A phenylalanine on a beta strand, flanked by small nonpolar side chains and several basic ones, marks the site this nanobody is modelled against on a carboxypeptidase regulatory-like domain protein from Bacteriovorax sp. DB6_IX. Every structure and outcome here is computed, not measured.

Target: MFIALFTTSLLAAPIKGKLYAETKCLKEDTGQLFIAAKSKLIYQIELPPRGSFQVDLPAGEYRVSYIMKNGCSANQTITHKNKAQSMGLKVRK

Starting nanobody: QVQLVESGGGLVQAGGSLRLSCAASGFTGVIIWMAWYRQAPGKEREWVAAITAVGGLTKYADSVKGRFTISRDNAKNTVYLQMNSLKPEDTAVYYCYVISDAEYWGQGTQVTVSA

The two are predicted to dock like this:
């Protein structure tokens, strides 16, 4: 049986994320969250430093990056499978 | 191969100015944001300024606001730090930092501000 393998779509699955910021980072209200594949910026989302996000993405490797006006930041590379995934980002100076 | 090459450091008297440059090359991933960090002897590396690749949004540490300006030349993949009204406390090795498919650091350029 060979037929359906050519039509297997890369189904998007949710990534749910939570930002965990040090108290010193709370002096600013928001920052910018970026989610990128190797060659392409996919999402840019304004979030508070202890905010949450949910995005739907196909399986692949992604860079999740966050930066605030006060220089507090977080960076993480994740491997996303074709199923729901949770992640946390520790935001610090 | 990814390379970050800083230049423009040197010795300057207090009140003077310097312009640092960081030429980025060899990236196969999208650049997300770029920044300058600095490290003085015996101190932790500290963030100085950042600029986003999309939108050109700039961010500054409180200690340099109003004196330093970060900018980017999109055509050259080069980020700059214009440093005005320099103080002896600005003496440090300044590092270029880029977020793309990974985190990348330059080799650093020495800035020395004499009284």
């Amino acid at each position: 049986m060979f037929i359906a393998l050519f039509t297997t779509s890369l189904l998007a699955a949710p990534i749910k994320g939570k930002l965990y910021a040090e108290t010193k980072c709370l002096k600013e209200d928001t920052g910018q969250l970026f989610i990128a594949a190797k060659s392409k910026l996919i999402y840019q989302i304004e979030l508070p430093p202890r905010g949450s996000f949910q995005v739907d993405l196909p399986a692949g490797e992604y860079r999740v990056s966050y930066i605030m006006k006060n220089g507090c930041s977080a960076n993480q590379t994740i491997t996303h499978k074709n199923k729901a995934q949770s992640m946390g980002l520790k935001v610090r100076k | 191969q990814v390379q970050l090459v800083e230049s423009g450091g040197g010795l300057v008297q207090a009140g003077g100015s310097l312009r640092l440059s960081c030429a980025a090359s060899g990236f196969t991933g999208v650049i997300i944001w770029m920044a300058w960090y600095r490290q003085a002897p015996g101190k932790e590396r500290e963030w100085v300024a950042a600029i986003t690749a999309v939108g050109g949004l700039t961010k500054y540490a409180d200690s340099v606001k109003g004196r330093f300006t970060i900018s980017r030349d999109n055509a050259k993949n080069t980020v700059y730090l214009q440093m005005n009204s320099l103080k002896p406390e600005d003496t440090a090795v300044y590092y270029c930092y880029v977020i793309s498919d990974a985190e990348y650091w330059g080799q650093g350029t020495q800035v020395t501000v004499s009284a």

Numbering runs sequentially along each chain, not by an antibody scheme. Initially, binder I32, W33 and T52 surround that phenylalanine, target F34. CDR1 also meets the target's K38 loop, while CDR3 reaches target R63 and N75. Each variant is built on the current lead, the best design so far.

## Variant 1: G29Y and I32V

With G29Y and I32V in CDR1, the design scores below the start. Binder G29 only grazes target K38, whereas I32 rests on target F34, A36 and R63. Valine may underfill that space, but the variant has no reliable pose to confirm it.

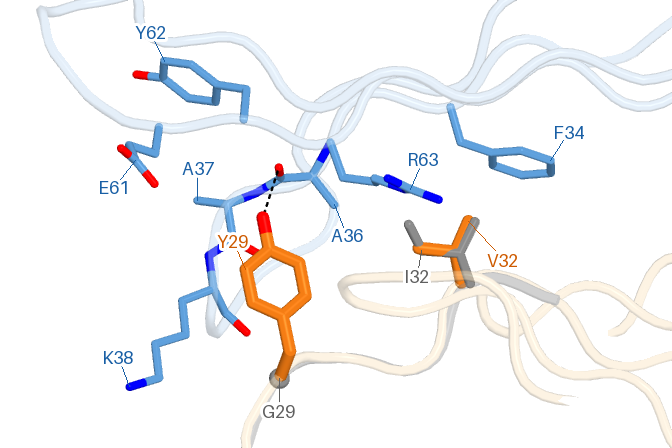
G29Y and I32V, with old side chains gray, new ones orange and target residues, including F34, K38 and R63, blue. Each close-up shows one of several predicted models, with close polar atoms joined by dashes; the discussion ignores those that don't recur across predictions.

## Variant 2: I32T and S100Y

Pairing I32T with S100Y in CDR3 comes out far behind in the prediction. Threonine adds polarity at a largely nonpolar contact, and tyrosine adds bulk where serine just brushes target R63. Either could hurt, and the pose is too uncertain to say which.

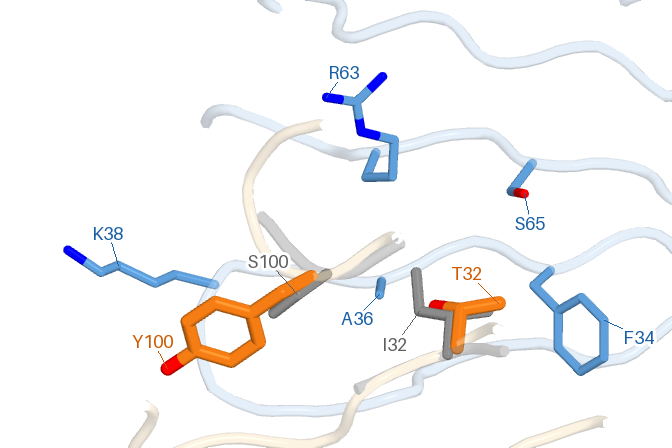
I32T and S100Y laid onto the earlier design's pose, near target F34, A36 and R63.

## Variant 3: T28W and G29E

The CDR1 pair T28W and G29E is expected to give a much weaker binder. Both original residues only skim target K38. Glutamate might seem a natural partner for that lysine, but no dependable pose emerges, leaving the drop unexplained.

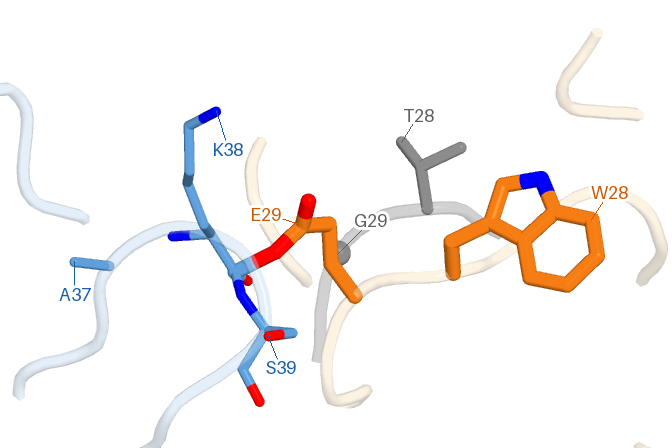
T28W and G29E beside target A37, K38 and S39.

## Variant 4: W33F

On its own, W33F in CDR1 scores below the start. The tryptophan lies against target F34, I67 and S73 and hydrogen-bonds to S65. Phenylalanine is smaller and lacks the ring NH, a plausible cause, though the new pose is uncertain.

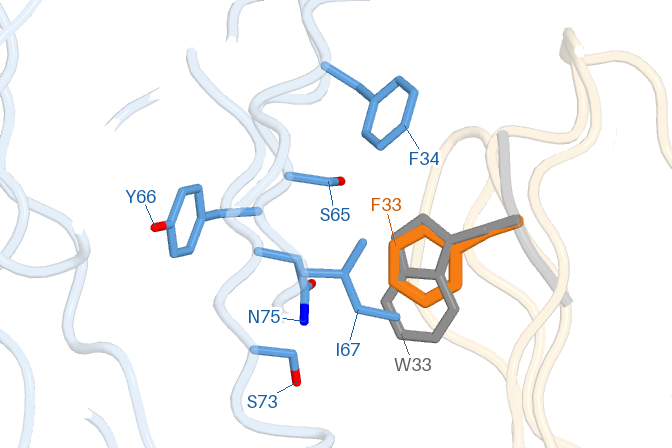
W33F among target F34, S65, I67 and S73.

## Variant 5: G29W and V30I

Together, G29W and V30I in CDR1 come out ahead, and both enter the current lead. W29 spreads over target A37, K38, E61, Y62 and R63, a surface glycine leaves mostly bare. I30 keeps valine's backbone hydrogen bond to target K38 and its contacts with S39 and K40, and adds A36 and L41. Binder D101 also gains a backbone bond to target T77. Burying more surface probably explains the gain.

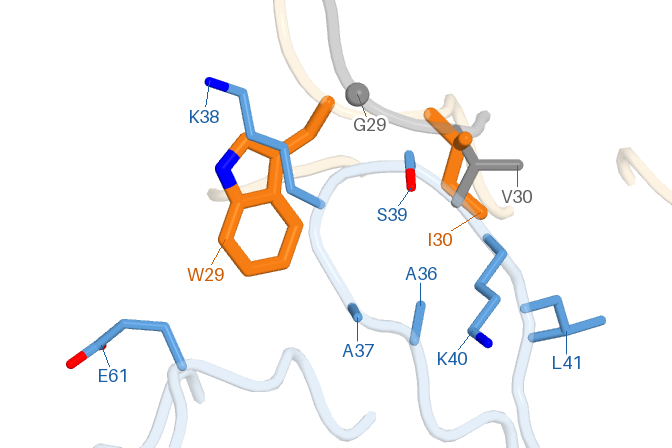
G29W and V30I with target A36 through L41 and E61.

## Variant 6: W29S and G55D

Combining W29S with G55D in CDR2 scores below the current lead. Of the tryptophan's partners, serine keeps only target K38. D55 hydrogen-bonds to target Q44, where glycine has no lasting contact, but this apparently cannot offset losing the large ring.

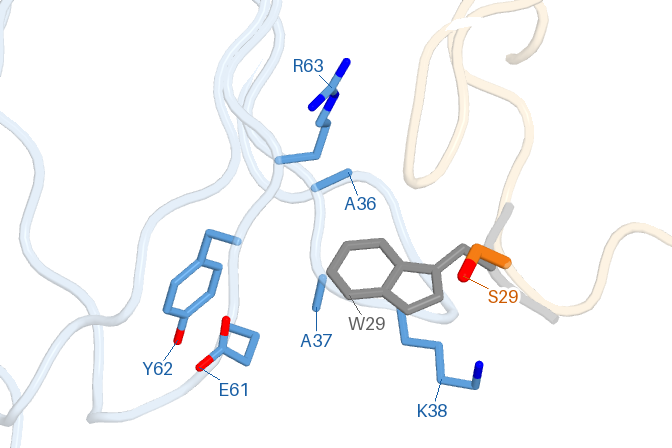
W29S near target A37, K38, E61 and Y62.

## Variant 7: T52L and V54W

A weaker binder is expected from T52L and V54W in CDR2. Position 52 still sits on target F34, and position 54 on target L41. The extra bulk finds no new partners, although the contacts do not show why it costs anything.

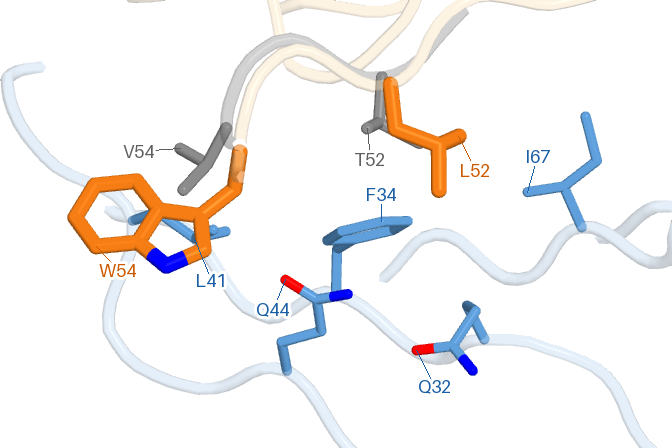
T52L and V54W beside target F34 and L41.

## Variant 8: W29Q and K59E

With W29Q and the CDR2 substitution K59E, the prediction falls far behind. Q29 retains only target K38, and binder I30 loses target A36. Position 59 touches target K69 with either charge, and the glutamate forms no salt bridge. Lost CDR1 packing is a likely contributor.

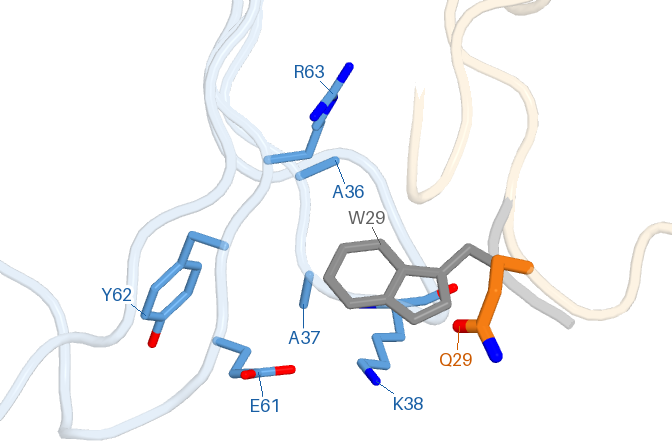
W29Q near target A36, K38 and Y62.

## Variant 9: W29Y and E103R

W29Y plus E103R in CDR3 scores far below the current lead, with no trustworthy pose. In the lead, E103 forms a salt bridge with target R63 and touches N75. Arginine there could repel R63, while tyrosine may cover less of the tryptophan's patch.

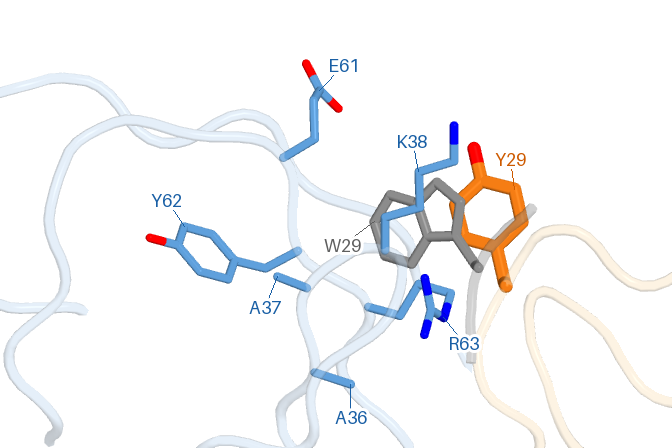
W29Y near target K38, E61, Y62 and R63.

## Variant 10: I30D

The single substitution I30D comes out behind. The backbone bond to target K38 and the contact with S39 survive, but packing on A36, K40 and L41 disappears. This spot seems to want nonpolar bulk more than a charge to match the nearby lysines.

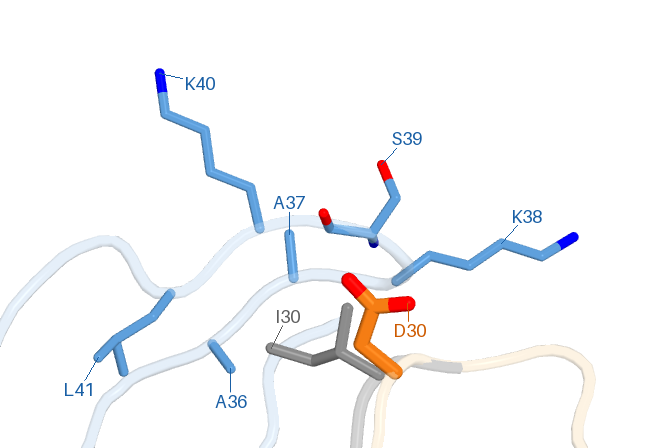
I30D alongside target A36 through L41.

## Variant 11: W29K and E103D

The design carrying W29K and E103D is expected to be a weaker binder. K29 touches only target K38, and the shorter D103 keeps the salt bridge to target R63 but loses N75. Binder I32 gains target S65 while binder I30 loses target A36. Like serine and glutamine, lysine appears to be a poor stand-in for a broad ring.

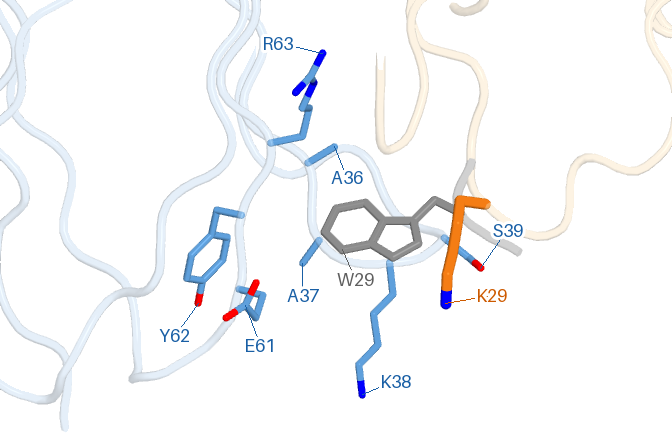
W29K near target A37, K38 and E61.

## Variant 12: T28S and I30V

T28S with the reversion I30V scores below the current lead. Position 28 hardly touches target K38 either way, whereas valine gives up target A36 and L41. That suggests isoleucine's extra carbon is useful even with W29 present.

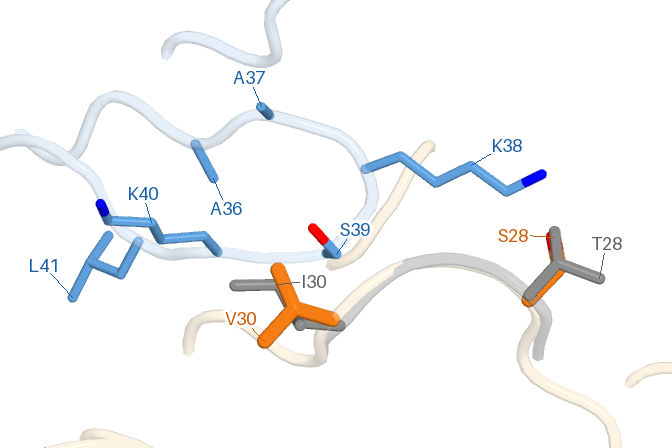
T28S and I30V beside target A36, K38 and L41.

## Variant 13: I32L and I99L

Swapping isomers with I32L in CDR1 and I99L in CDR3 puts the design far behind in the prediction. L32 keeps target F34 and A36 but loses R63, while L99 still meets target N75. Binder W33 and Y97 lose their hydrogen bonds to target S65 and N75, respectively, and binder I30 leaves target A36. Moving a side-chain branch may be enough to unsettle the neighbours.

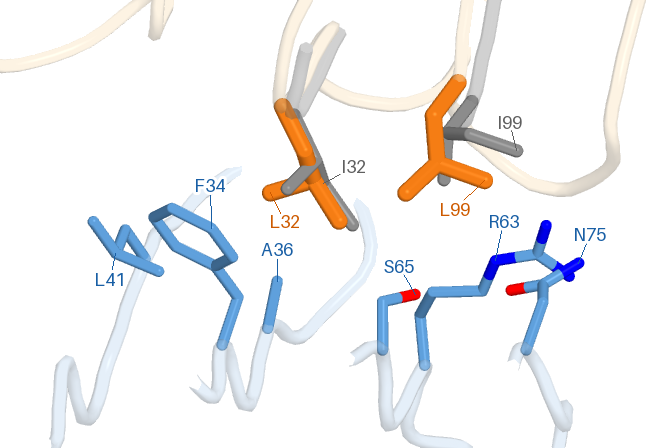
I32L and I99L with target F34, A36, R63 and N75.

## Variant 14: I99N and D101E

A stronger binder is expected from I99N and D101E in CDR3, and both carry forward. Where isoleucine simply leans on target N75, N99 hydrogen-bonds to it and to R63. E101 keeps a backbone bond to target T77 and adds one to R63, although binder Y97 loses its bond to target N75. This polar patch seems to suit polar partners.

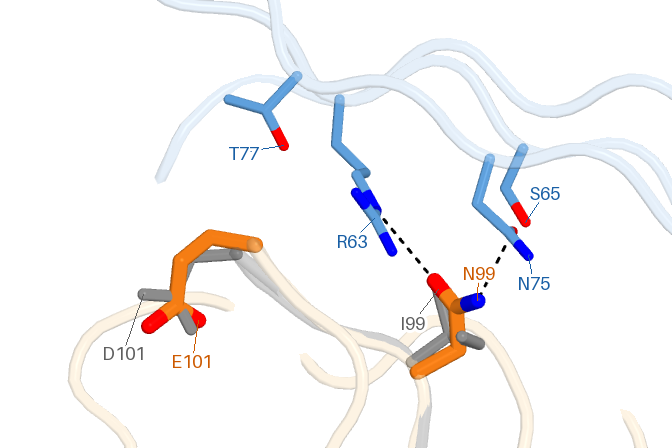
I99N and D101E facing target R63, N75 and T77.

## Variant 15: N99D

N99D alone scores above the current lead and joins it. Asparagine's hydrogen bond to target R63 becomes a salt bridge, and D99 bonds to target S65 as well as N75. Binder Y97 and E103 also gain hydrogen bonds to target N75. Since the size barely changes, negative charge beside the arginine is the likely benefit.

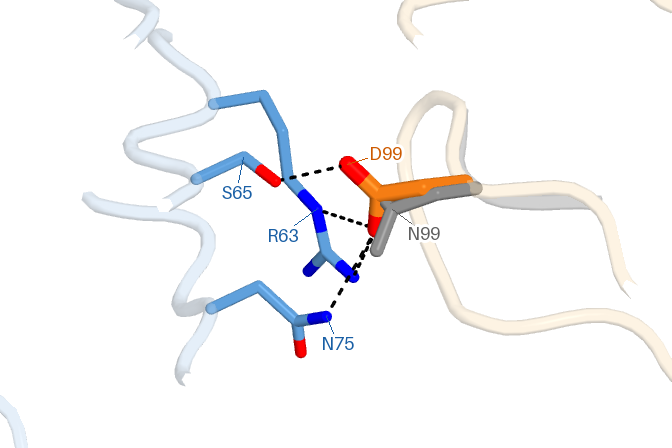
N99D with target R63, S65 and N75.

## Variant 16: G55D and L57D

In CDR2, G55D and L57D come out ahead, giving a new current lead. D55 again hydrogen-bonds to target Q44, position 57 trades a faint contact with Q44 for one with target Q32, and binder V54 gains target F34. This hints that W29S was the liability in variant 6, though neither aspartate is tested alone.

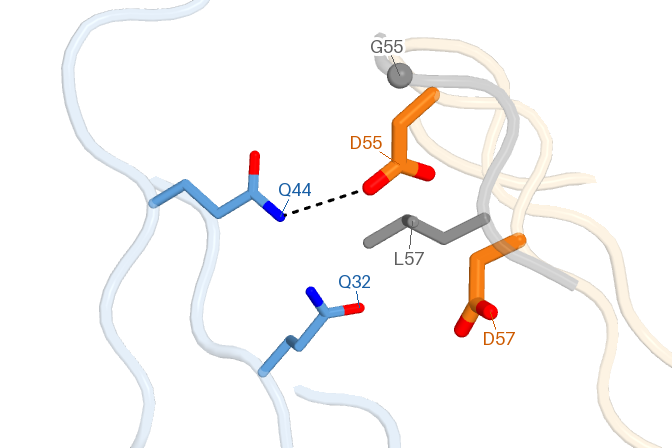
G55D and L57D near target Q32 and Q44.

## Variant 17: T28E and T52F

T28E in CDR1 with T52F in CDR2 scores far below the current lead. E28 turns a glancing contact with target K38 into a salt bridge, F52 reaches beyond target F34 to Q32 and I67, and framework W47 gains target K69. However, binder K59 loses target I67 and M68, perhaps crowded out by the ring. Added contacts do not guarantee a better fit.

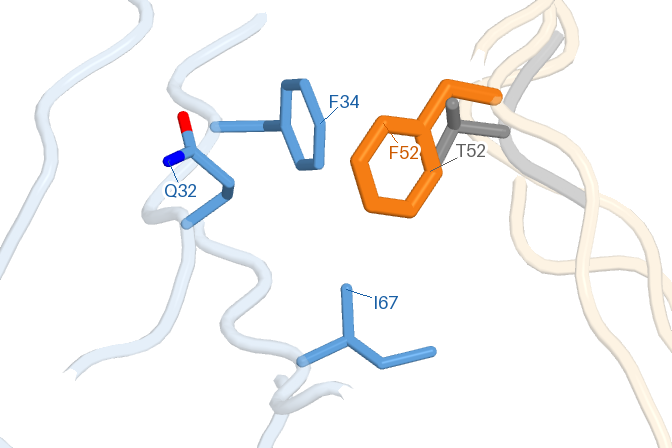
T52F among target Q32, F34 and I67.

## Variant 18: A102I

A102I in CDR3 comes out about level and is not kept. Alanine only grazes target R63 and T77, and isoleucine just brushes R63, so this side chain probably contributes little.

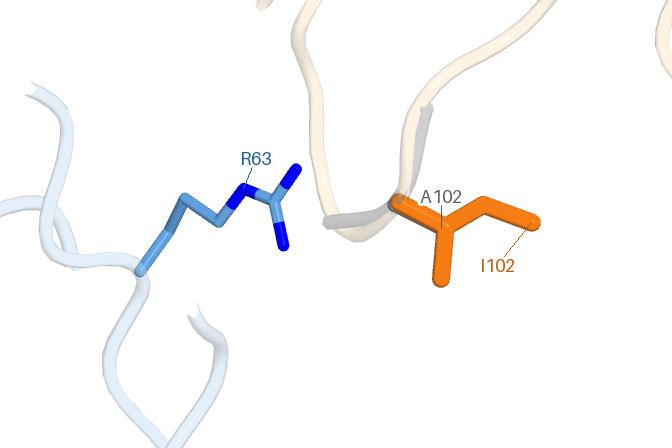
A102I beside target R63.

## What the predictions favor

The best design is variant 16, which carries G29W, V30I, G55D, L57D, I99D and D101E. It scores far above the start, with a confidently predicted interface.

Final nanobody: QVQLVESGGGLVQAGGSLRLSCAASGFTWIIIWMAWYRQAPGKEREWVAAITAVDGDTKYADSVKGRFTISRDNAKNTVYLQMNSLKPEDTAVYYCYVDSEAEYWGQGTQVTVSA

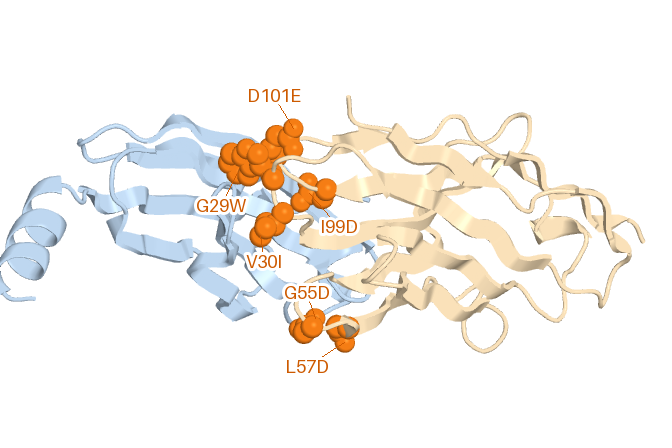
The final complex, with the target pale blue, the binder pale orange and side chains that differ from the start as orange spheres.

In CDR1, the predictions favor closely fitting hydrophobic side chains: tryptophan at 29 over target A37, K38, E61 and Y62, isoleucine at 30 reaching target A36 and L41, isoleucine at 32 on target F34, and tryptophan at 33 bonding to target S65.

In CDR3, they favor polar and acidic partners for target R63, S65 and N75. Aspartate at 99 has the clearest support, accompanied by binder Y97, E101 and E103. In CDR2, they favor the modest T52 and V54 against target F34, with aspartates at 55 and 57 as a pair.

The changes to avoid are shrinking binder W29 or W33, shortening or charging I30, reshaping I32, enlarging positions 52 and 54, and putting a positive charge at 103. Most of these appear only in paired substitutions, so those warnings are less certain than the ones against W33F and I30D.